# Side-chain replacements in a minibinder against a BLUF domain-containing protein

The target was a BLUF domain-containing protein from *Methyloversatilis thermotolerans*.

Target sequence: MIPYQLIYTSTLAPHISPSCVVDIMLASRQKNPERGLTGLLLFDGRHFCQYLEGTRTNVVVMCGLIETDPRHSNFTVLHEGPLLGERLFADWSMAYAPTDGSVFSSFAGLTGPAAVDHLKSLQAALEIEA

Starting binder sequence: VSSRSRFVLNFGGRAKGGRRITAERLERQLEEQRDALRERFEFTPELFEKFKRIMVDQARENERQ

The two are predicted to dock like this:
Amino acid sequence: MIPYQLIYTSTLAPHISPSCVVDIMLASRQKNPERGLTGLLLFDGRHFCQYLEGTRTNVVVMCGLIETDPRHSNFTVLHEGPLLGERLFADWSMAYAPTDGSVFSSFAGLTGPAAVDHLKSLQAALEIEA
Amino acid sequence: VSSRSRFVLNFGGRAKGGRRITAERLERQLEEQRDALRERFEFTPELFEKFKRIMVDQARENERQ
Repeated sequence: MIPYQLIYTSTLAPHISPSCVVDIMLASRQKNPERGLTGLLLFDGRHFCQYLEGTRTNVVVMCGLIETDPRHSNFTVLHEGPLLGERLFADWSMAYAPTDGSVFSSFAGLTGPAAVDHLKSLQAALEIEA
Repeated sequence: VSSRSRFVLNFGGRAKGGRRITAERLERQLEEQRDALRERFEFTPELFEKFKRIMVDQARENERQ
């Protein structure tokens, strides 16, 4: 078994309502456990950022399905490769986390493991309540 | 002070040493921000309730892990 990780960003397609996230979440809850995918999905009403981990085959297959989904555009992989070390997420499917809009600009120019590290720090900050 | 319009929904990824929101806390947060969420995501009342139920159910499943 070879662990693999991938993080991408994308933008909600023109004329697609952000309410489509409900359908995305339903599909993810059905499919990701079957494929052994764990990770985190961030969405702020316009921009997506998702981190996926699992077997290489399952991550790559899911990435291809996501890339061709017409509900978003500007699909950009910030990093993919072997997961060196333990999974960042212990189990489960993709997550959705709405944010205040500035989060996605903070990914500008990040590639490689730095993008994954940034997501980890954002997750911790976004889980803190007022 | 209206400083908190953001929230994080961790569906089952458990970051090493990370925190998990309880289903009860998540439901309360979603209700407190209903109008903002409905505006931002263009939810009808029915879609908001469906969104809330999906999120809360996932959080509840994660608590069992």

All structures were computed, and every gain, loss or preservation of binding was predicted rather than measured.

## Candidate 1

The binder received Leu9→Phe, Phe11→Lys, Glu42→Val and Gln65→Arg. On its strand, Leu9 had rested against target Tyr96, and Phe11 against target Trp92, Met94, Ala95 and Tyr96. Glu42 had hydrogen-bonded to target Ser17, and Gln65 had grazed target Asp91.

Predicted target engagement was greatly reduced relative to the starting design, which remained the reference. The binder shifted, with Phe9 and Lys11 both meeting target Glu127. New salt bridges from Lys11 and Arg65 apparently could not repay the lost hydrophobic packing.

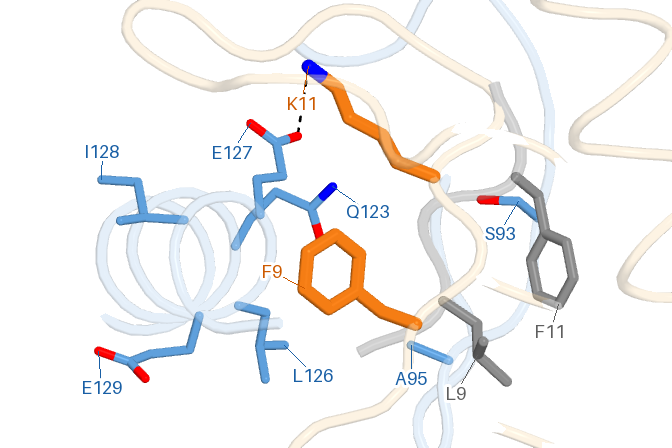
Phe11→Lys and Leu9→Phe with target Ala95, Leu126 and Glu127, in the close-up colours of gray for old side chains, orange for new and blue for target residues. Dashes in these pictures mark polar contacts in a single prediction; the text counts only contacts that most of the models share.

## Candidate 2

Arg14→Pro altered a binder loop residue that had only brushed target Phe89, Ala90 and Asp91.

The modelled complex stayed about as stable as before, and the reference was kept. Proline also made only glancing contacts, suggesting that the arginine had contributed little.

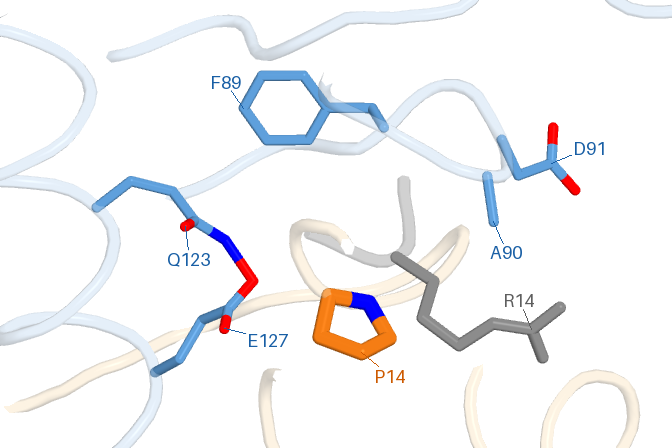
Arg14→Pro with target Phe89, Ala90 and Asp91.

## Candidate 3

This candidate combined Phe7→Tyr, Arg19→Met, Glu42→His and Phe43→His. Binder Phe7 had touched target Pro98, and Arg19 had skimmed target Glu127. Between the binder's helices, Glu42 had contacted target Ser17 and Pro18, while Phe43 had covered target Ser19, Val21 and Val22.

It was predicted to be a much worse binder and was discarded. No reliable binding arrangement emerged. A polar histidine plausibly suited the target valines poorly, although the replacements could not be judged separately.

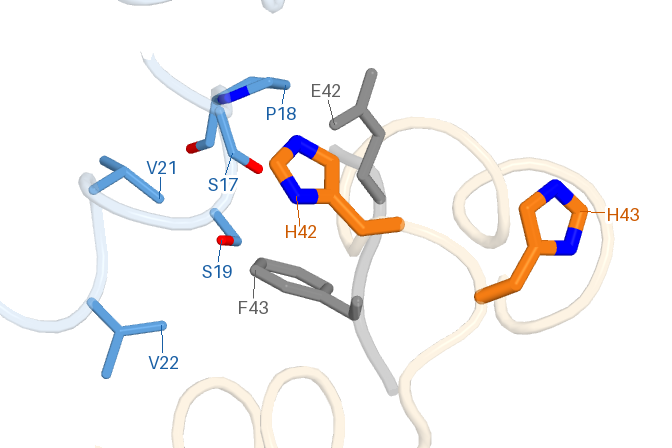
Glu42→His and Phe43→His with target Ser17, Pro18, Val21 and Val22.

## Candidate 4

The replacements were Arg14→Ile, Glu42→Pro, Phe51→Leu and Asn62→Asp. Binder Phe51, on the second helix, had lain against target Val22, Met25 and Tyr96. Arg14 was peripheral, Glu42 had bonded to target Ser17, and Asn62 had no steady partner.

The predicted effect was unfavorable, so the reference stood. The binder moved, carrying Pro42 to target Phe43, Asp44 and Gly45, while Leu51 no longer reached target Val22. A stiffer loop and a smaller helix side chain may both have disturbed the fit.

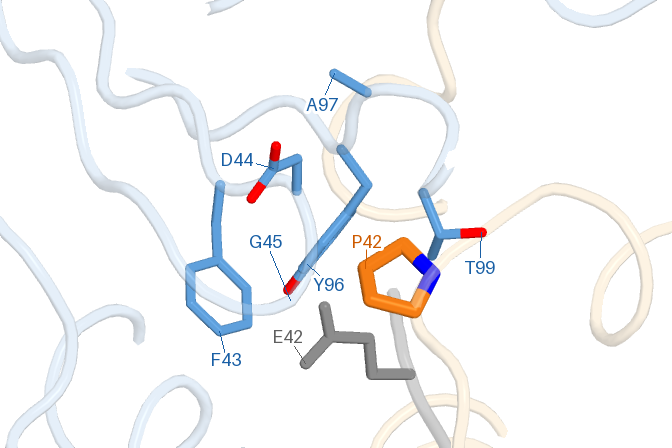
Glu42→Pro with target Phe43, Asp44, Gly45 and Tyr96.

## Candidate 5

Asn10→Gln, Leu47→Arg and Glu61→Trp came together. Binder Asn10 had hydrogen-bonded to target Glu127, Leu47 had touched target Val22, and Glu61 had formed a salt bridge with target Arg29.

The set had a neutral influence on computed binding and was not retained. Gln10 made a backbone hydrogen bond with target Ala95, and Arg47 kept the valine contact while pairing with target Asp23. These gains perhaps balanced the lost bonds to target Glu127 and Arg29.

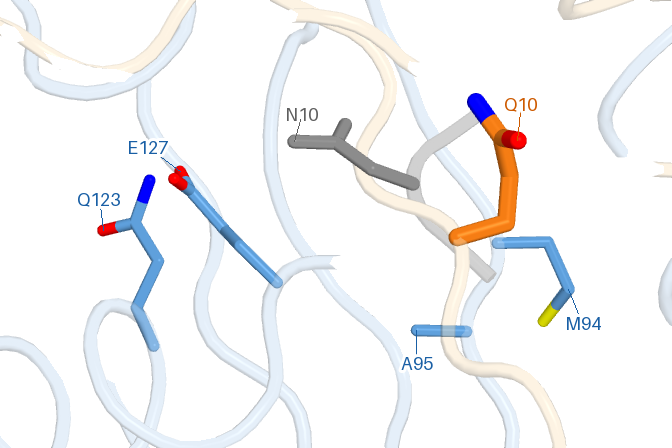
Asn10→Gln with target Met94, Ala95 and Glu127.

## Candidate 6

This candidate carried Phe41→Pro, Glu42→Thr and Gln58→Asn. Binder Phe41, ending the first helix, had nestled among target Phe43, Asp44, Gly45, Tyr96 and Pro98, with a backbone bond to target Ser19. Glu42 and Gln58 had hydrogen-bonded to target Ser17 and Arg29, respectively.

Predicted engagement fell far below that of the reference, which was kept. The binder could not be placed with confidence. Proline removed both an aromatic ring and a backbone NH, making it a likely contributor.

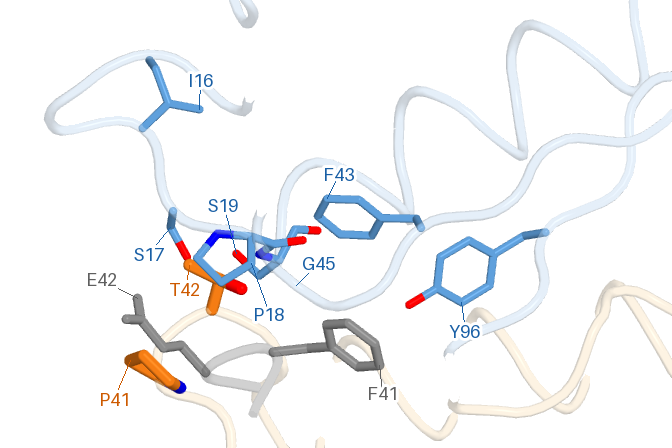
Phe41→Pro and Glu42→Thr with target Pro18, Ser19, Phe43 and Tyr96.

## Candidate 7

The binder received Arg14→Gln, Arg19→Ala, Arg40→Leu and Phe43→Lys. Its Arg14 and Arg19 had scarcely met the target, Arg40 had bonded to the backbone of target Thr99, and Phe43 had covered target Val21 and Val22.

With these replacements the modelled complex weakened sharply, and none was kept. Its geometry was uncertain. As in candidate 3, a polar residue had replaced binder Phe43, suggesting that the target valines needed a nonpolar partner.

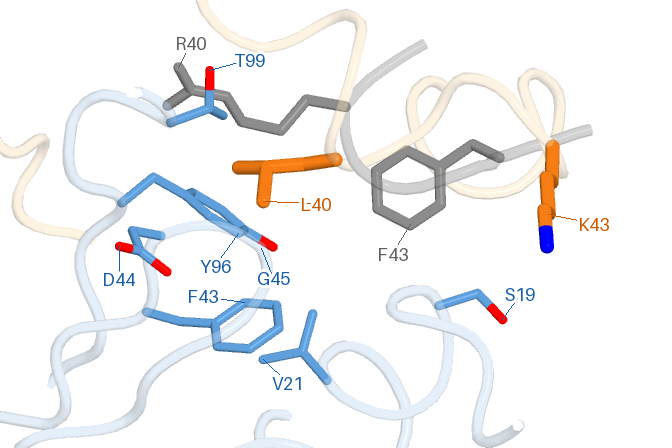
Arg40→Leu and Phe43→Lys with target Ser19, Val21 and Thr99.

## Candidate 8

Arg14→Pro was joined by Phe41→Thr and Asn62→Gln. Of the original binder residues, only Phe41 had packed closely, around target Phe43, Gly45 and Tyr96.

The candidate was expected to bind far less well and was dropped. No dependable placement was found. Since Arg14→Pro alone had been neutral and Asn62 lacked steady contacts, losing the Phe41 ring was the likeliest cause.

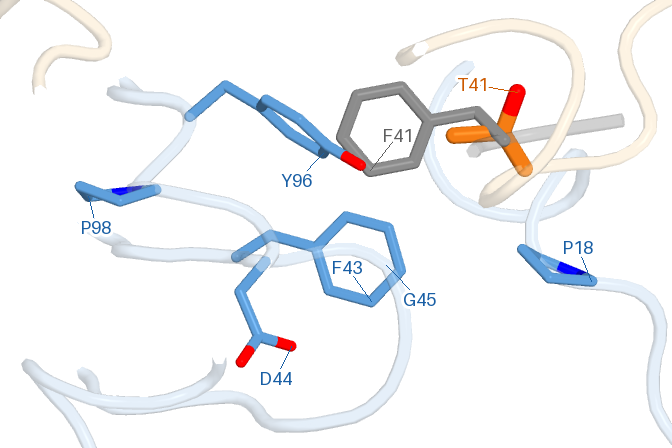
Phe41→Thr with target Phe43, Gly45, Tyr96 and Pro98.

## Candidate 9

Arg40→Gln changed a residue in the binder's first helix that had hydrogen-bonded to the backbone of target Thr99.

The effect was favorable for predicted binding, and this candidate became the reference. Gln40 bonded to the backbones of target Asp44 and Ala97 and packed against target Asp44 and Thr99. Its shorter, neutral side chain can both donate and accept hydrogen bonds, which probably suited these exposed backbone groups.

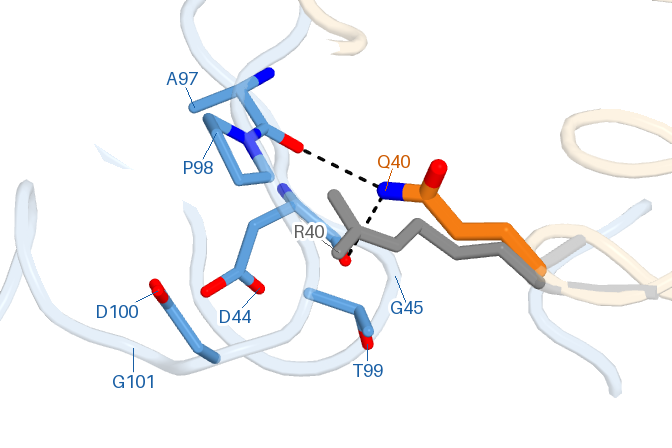
Arg40→Gln with target Asp44, Ala97 and Thr99.

## Candidate 10

The replacements were Arg6→Ala, Val8→Ala and Arg14→Asp. Binder Arg6 had brushed target Tyr96, Val8 had packed and backbone-bonded with that tyrosine, and Arg14 had skirted the target loop around Phe89.

Together they left computed binding essentially unchanged and were set aside. Ala6 now touched target Tyr96 and Ala8 met target Leu126, so this part of the binder seemed able to find alternative contacts.

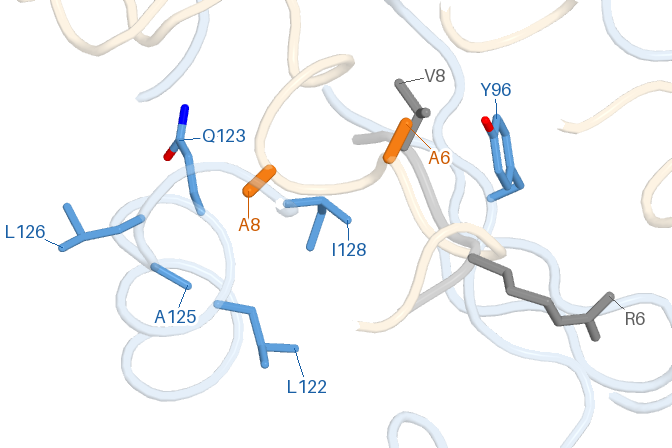
Val8→Ala and Arg6→Ala with target Tyr96 and Leu126.

## Candidate 11

This candidate combined Arg14→Pro, Ala15→Trp, Gln29→Arg and Lys50→Gln. Binder Arg14 and Ala15 had only grazed target Leu88, Gln123 and their surroundings. Gln29 had touched target Ile128, and Lys50 had touched target Val22 and Leu26.

Predicted engagement improved, and the candidate became the reference. In a shifted arrangement, Trp15 lay among target Leu40, Phe89, Leu119, Lys120, Gln123 and Glu127. Pro14 made a backbone bond with target Ala90, Arg29 met target Tyr96, and Gln50 kept target Val22. Burial of the large indole ring may have helped, but its contribution was not isolated.

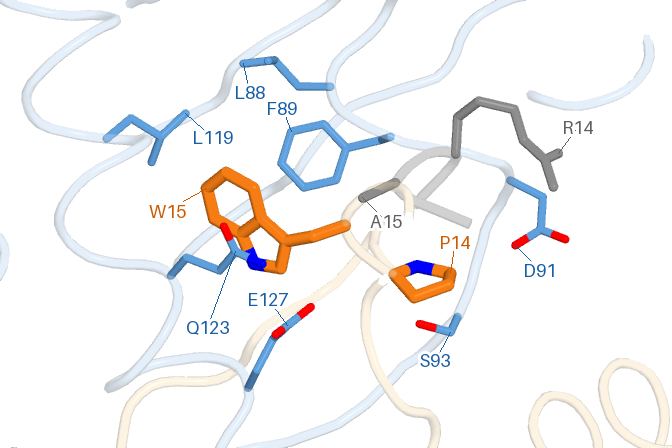
Ala15→Trp and Arg14→Pro with target Phe89, Asp91, Leu119 and Gln123.

## Candidate 12

Asn10→Val altered a binder strand residue that had touched target Leu42 and bonded to the backbones of target Ala95 and Leu126.

The modelled complex held about as well as before, leaving the reference unchanged. Val10 kept the bond to target Ala95 and packed against target Leu40, Leu42 and Leu126. Added hydrophobic contact apparently offset the lost side-chain hydrogen bond.

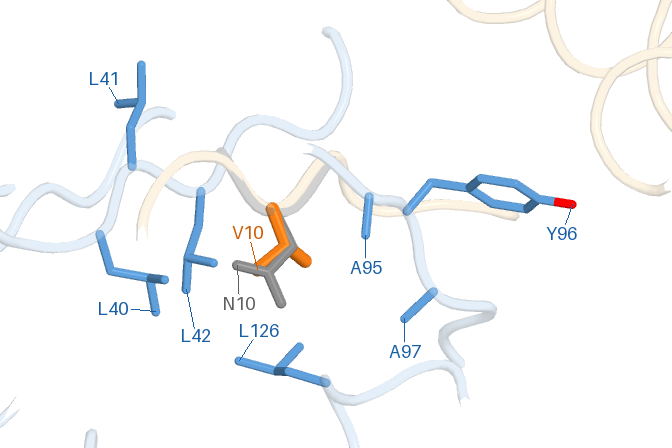
Asn10→Val with target Leu40, Leu42, Ala95 and Leu126.

## Candidate 13

The binder received Gly12→Tyr, Gly18→Asn, Arg20→Tyr and Phe41→Gln. Its Gly12 had backbone-bonded with target Ser93, Gly18 had skimmed target Glu127, and Arg20 had paired with target Asp91. Phe41 had packed against target Phe43, Asp44 and Gly45.

This was predicted to be a far poorer binder and was rejected. The binder shifted and lost both the Ser93 bond and the Asp91 salt bridge, while Gln41 contacted target Ser19 and Tyr96. Crowding by Tyr12 and removal of the Phe41 ring were both plausible causes.

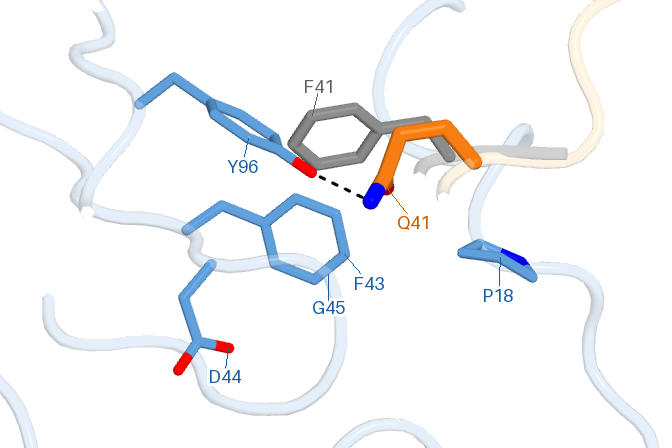
Phe41→Gln with target Phe43, Asp44, Gly45 and Tyr96.

## Candidate 14

The replacements were Asn10→Ile, Phe11→Leu, Pro14→Arg and Trp15→Ala. Binder Asn10 had touched target Leu42, and Phe11 had packed against target Met25, Leu41 and Met94. Pro14 had adjoined target Asp91, and Trp15 had lain between target Phe89 and the helix bearing Leu119.

The predicted effect was neutral, so the reference stood. Ala15 gave up most of the tryptophan's contacts. However, Ile10 packed against target Leu40, Leu42 and Leu126, Leu11 preserved its predecessor's contacts, and Arg14 formed a salt bridge with target Asp91. Either the gains compensated, or Trp15 mattered less than its contacts suggested.

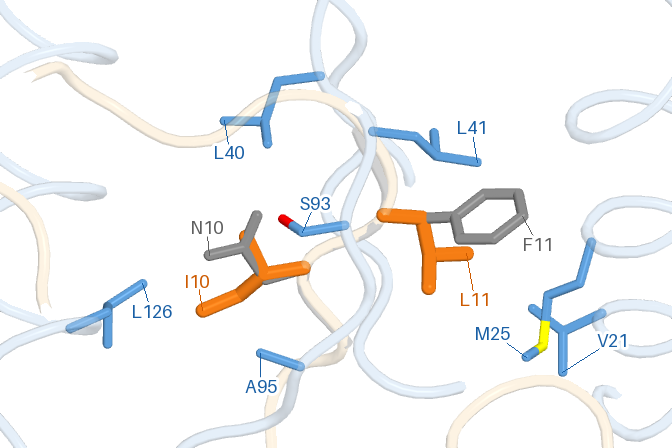
Asn10→Ile and Phe11→Leu with target Met25, Leu40, Leu41 and Leu126.

## Candidate 15

Phe11→His, Gly13→Ile, Arg29→Trp and Glu42→Phe came together. Binder Phe11 had touched target Met25, Leu41 and Met94, and Gly13 had backbone-bonded with target Gly39 and Ser93. Arg29 had contacted target Tyr96, and Glu42 target Ser17 and Pro18.

The set strongly disfavored computed binding and was discarded. No trustworthy complex was obtained. Histidine may have been too polar for the site around the methionines, and isoleucine too bulky between the target strands.

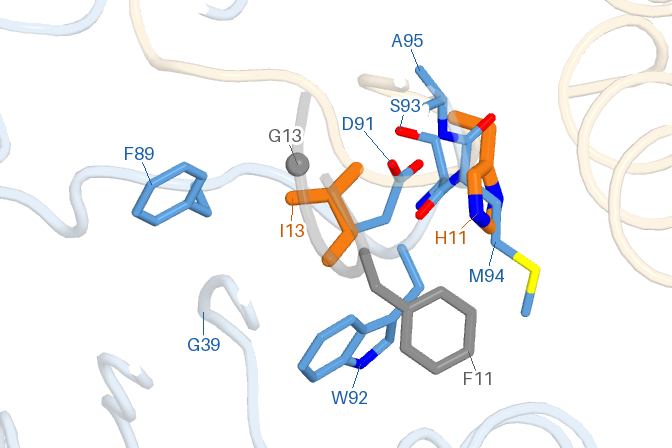
Phe11→His and Gly13→Ile with target Gly39, Ser93 and Met94.

## Candidate 16

This candidate carried Gly13→Ala, Lys16→Asn, Gln40→Tyr and Leu47→Glu. Binder Gly13 had bonded to the backbones of target Gly39 and Ser93, Lys16 to that of target Leu88, and Gln40 to that of target Asp44. Leu47 had touched target Val22.

Predicted engagement was greatly reduced, and the reference was kept. Tyr40 gained packing, but the binder shifted, positions 13 and 16 lost their backbone bonds, and Glu47 made only faint contact. Even a methyl group at position 13 may have obstructed strand pairing.

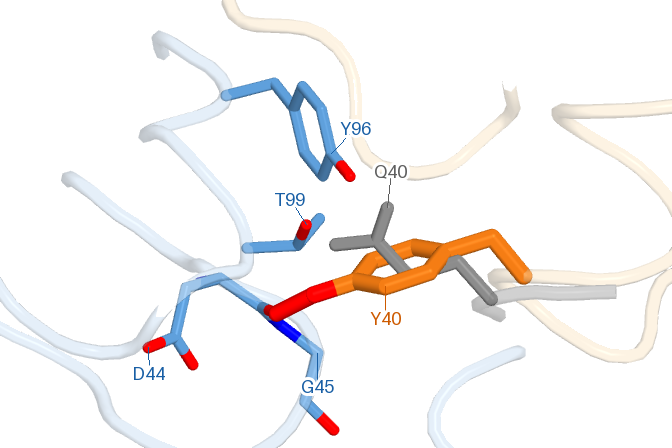
Gln40→Tyr with target Asp44, Gly45, Tyr96 and Thr99.

## Candidate 17

The binder received Asn10→Val, Phe11→Leu and Ile54→Leu. Its Asn10 had contacted target Leu42, Ala95 and Leu126, and Phe11 target Met25, Leu41 and Met94. Ile54, on the second helix, had packed against target Met25, Leu26 and Met94.

With these replacements the modelled complex strengthened, and it became the reference. Val10 packed against target Leu40, Leu42 and Leu126, Leu11 kept the same partners, and Leu54 retained target Met25 and Leu26. Binder Gln33 and Leu37 also gained contacts with target Tyr96. Asn10→Val alone had been neutral, so the benefit presumably required one or both leucines, which perhaps fitted better around target Met25.

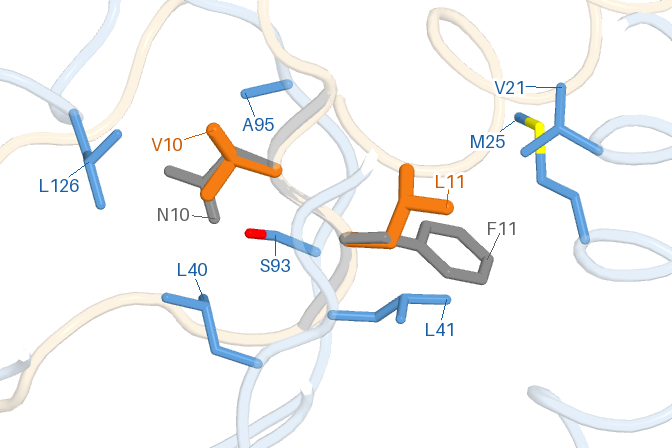
Phe11→Leu and Asn10→Val with target Met25, Leu40, Leu41 and Leu126.

## Candidate 18

Gln33→Asn shortened a side chain on the binder's first helix that had both packed against and hydrogen-bonded to target Tyr96.

The candidate was expected to bind less well and was not retained. Asn33 kept the hydrogen bond but lost the packing, suggesting that glutamine's extra methylene group provided useful contact with the ring.

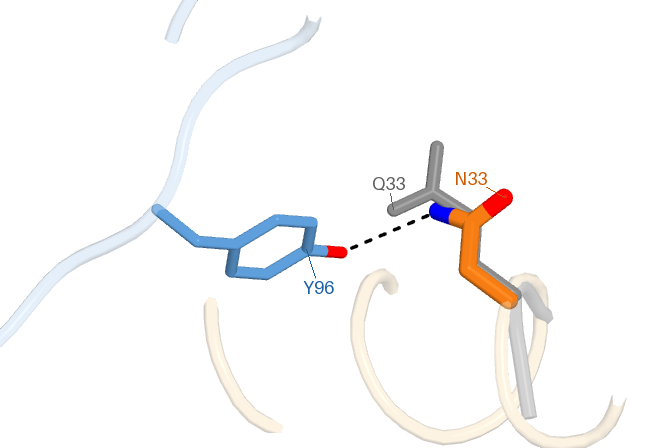
Gln33→Asn with target Tyr96.

## Candidate 19

The replacements were Leu9→Ile, Arg29→Lys, Glu42→Tyr and Leu47→Thr. Binder Leu9 had touched target Val21 and backbone-bonded with target Phe43. Arg29 had bonded to target Tyr96, Glu42 had contacted target Ser17 and Pro18, and Leu47 had touched target Val22.

The effect on predicted binding was neutral, and the reference stood. Ile9 and Lys29 preserved the earlier contacts, as conservative replacements often do. Tyr42 lost the bond to target Ser17 and Thr47 only brushed target Val22, so those interactions seemed dispensable here.

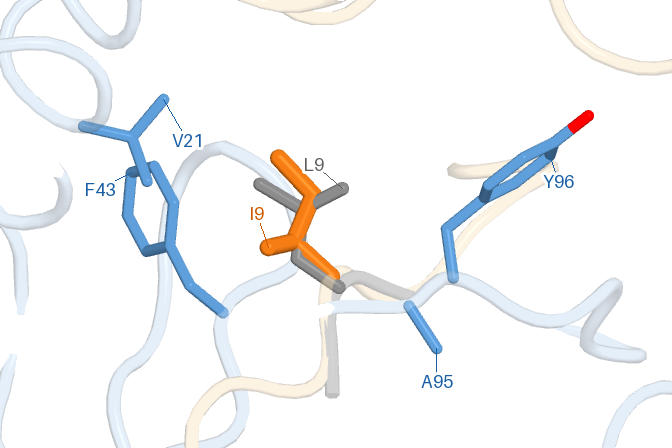
Leu9→Ile with target Val21 and Phe43.

## The resulting design

Candidate 17 was the best overall, with a confidently modelled interface and predicted binding far better than at the start. It carried Asn10→Val, Phe11→Leu, Arg14→Pro, Ala15→Trp, Gln29→Arg, Arg40→Gln, Lys50→Gln and Ile54→Leu.

Final binder sequence: VSSRSRFVLVLGGPWKGGRRITAERLERRLEEQRDALREQFEFTPELFEQFKRLMVDQARENERQ

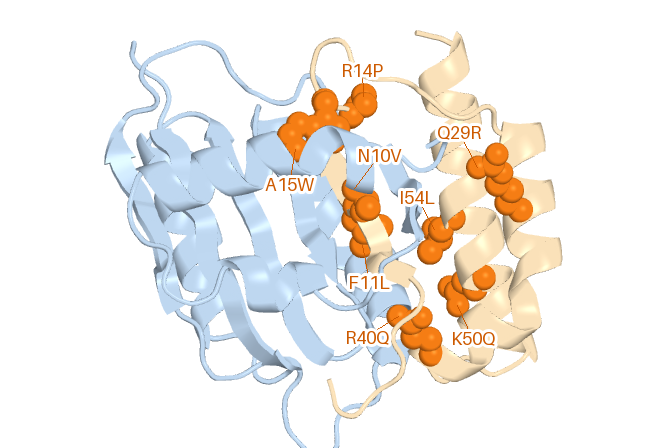
The whole final complex, with the target pale blue, the binder pale orange and side chains that differ from the start as orange spheres.

## What the target preferred

The predictions favored a binder strand, residues 8 to 13, hydrogen-bonded along the target strands at Gly39 to Phe43 and Ser93 to Ala97. Aliphatic side chains at binder positions 8 to 11 met a largely nonpolar surface, while glycines at 12 and 13 appeared to allow close backbone pairing. Binder Trp15 packed extensively beside target Phe89 and Leu119, but was not shown to be essential.

Beyond the strand, the models favored binder Phe41 against target Phe43 and Gly45, binder Phe43 over target Val21 and Val22, and binder Phe51 and Leu54 at target Met25. Single replacements supported glutamine at binder position 40, near the backbone of target Asp44, and at 33, against target Tyr96. Binder positions 14, 42 and 47 tolerated some variation.

The predictions argued against shortening binder Gln33, placing polar or charged residues at 11 or 43, removing the ring at 41, and adding side chains at 12 or 13. All but the first of these cautions were inferred from candidates with several replacements.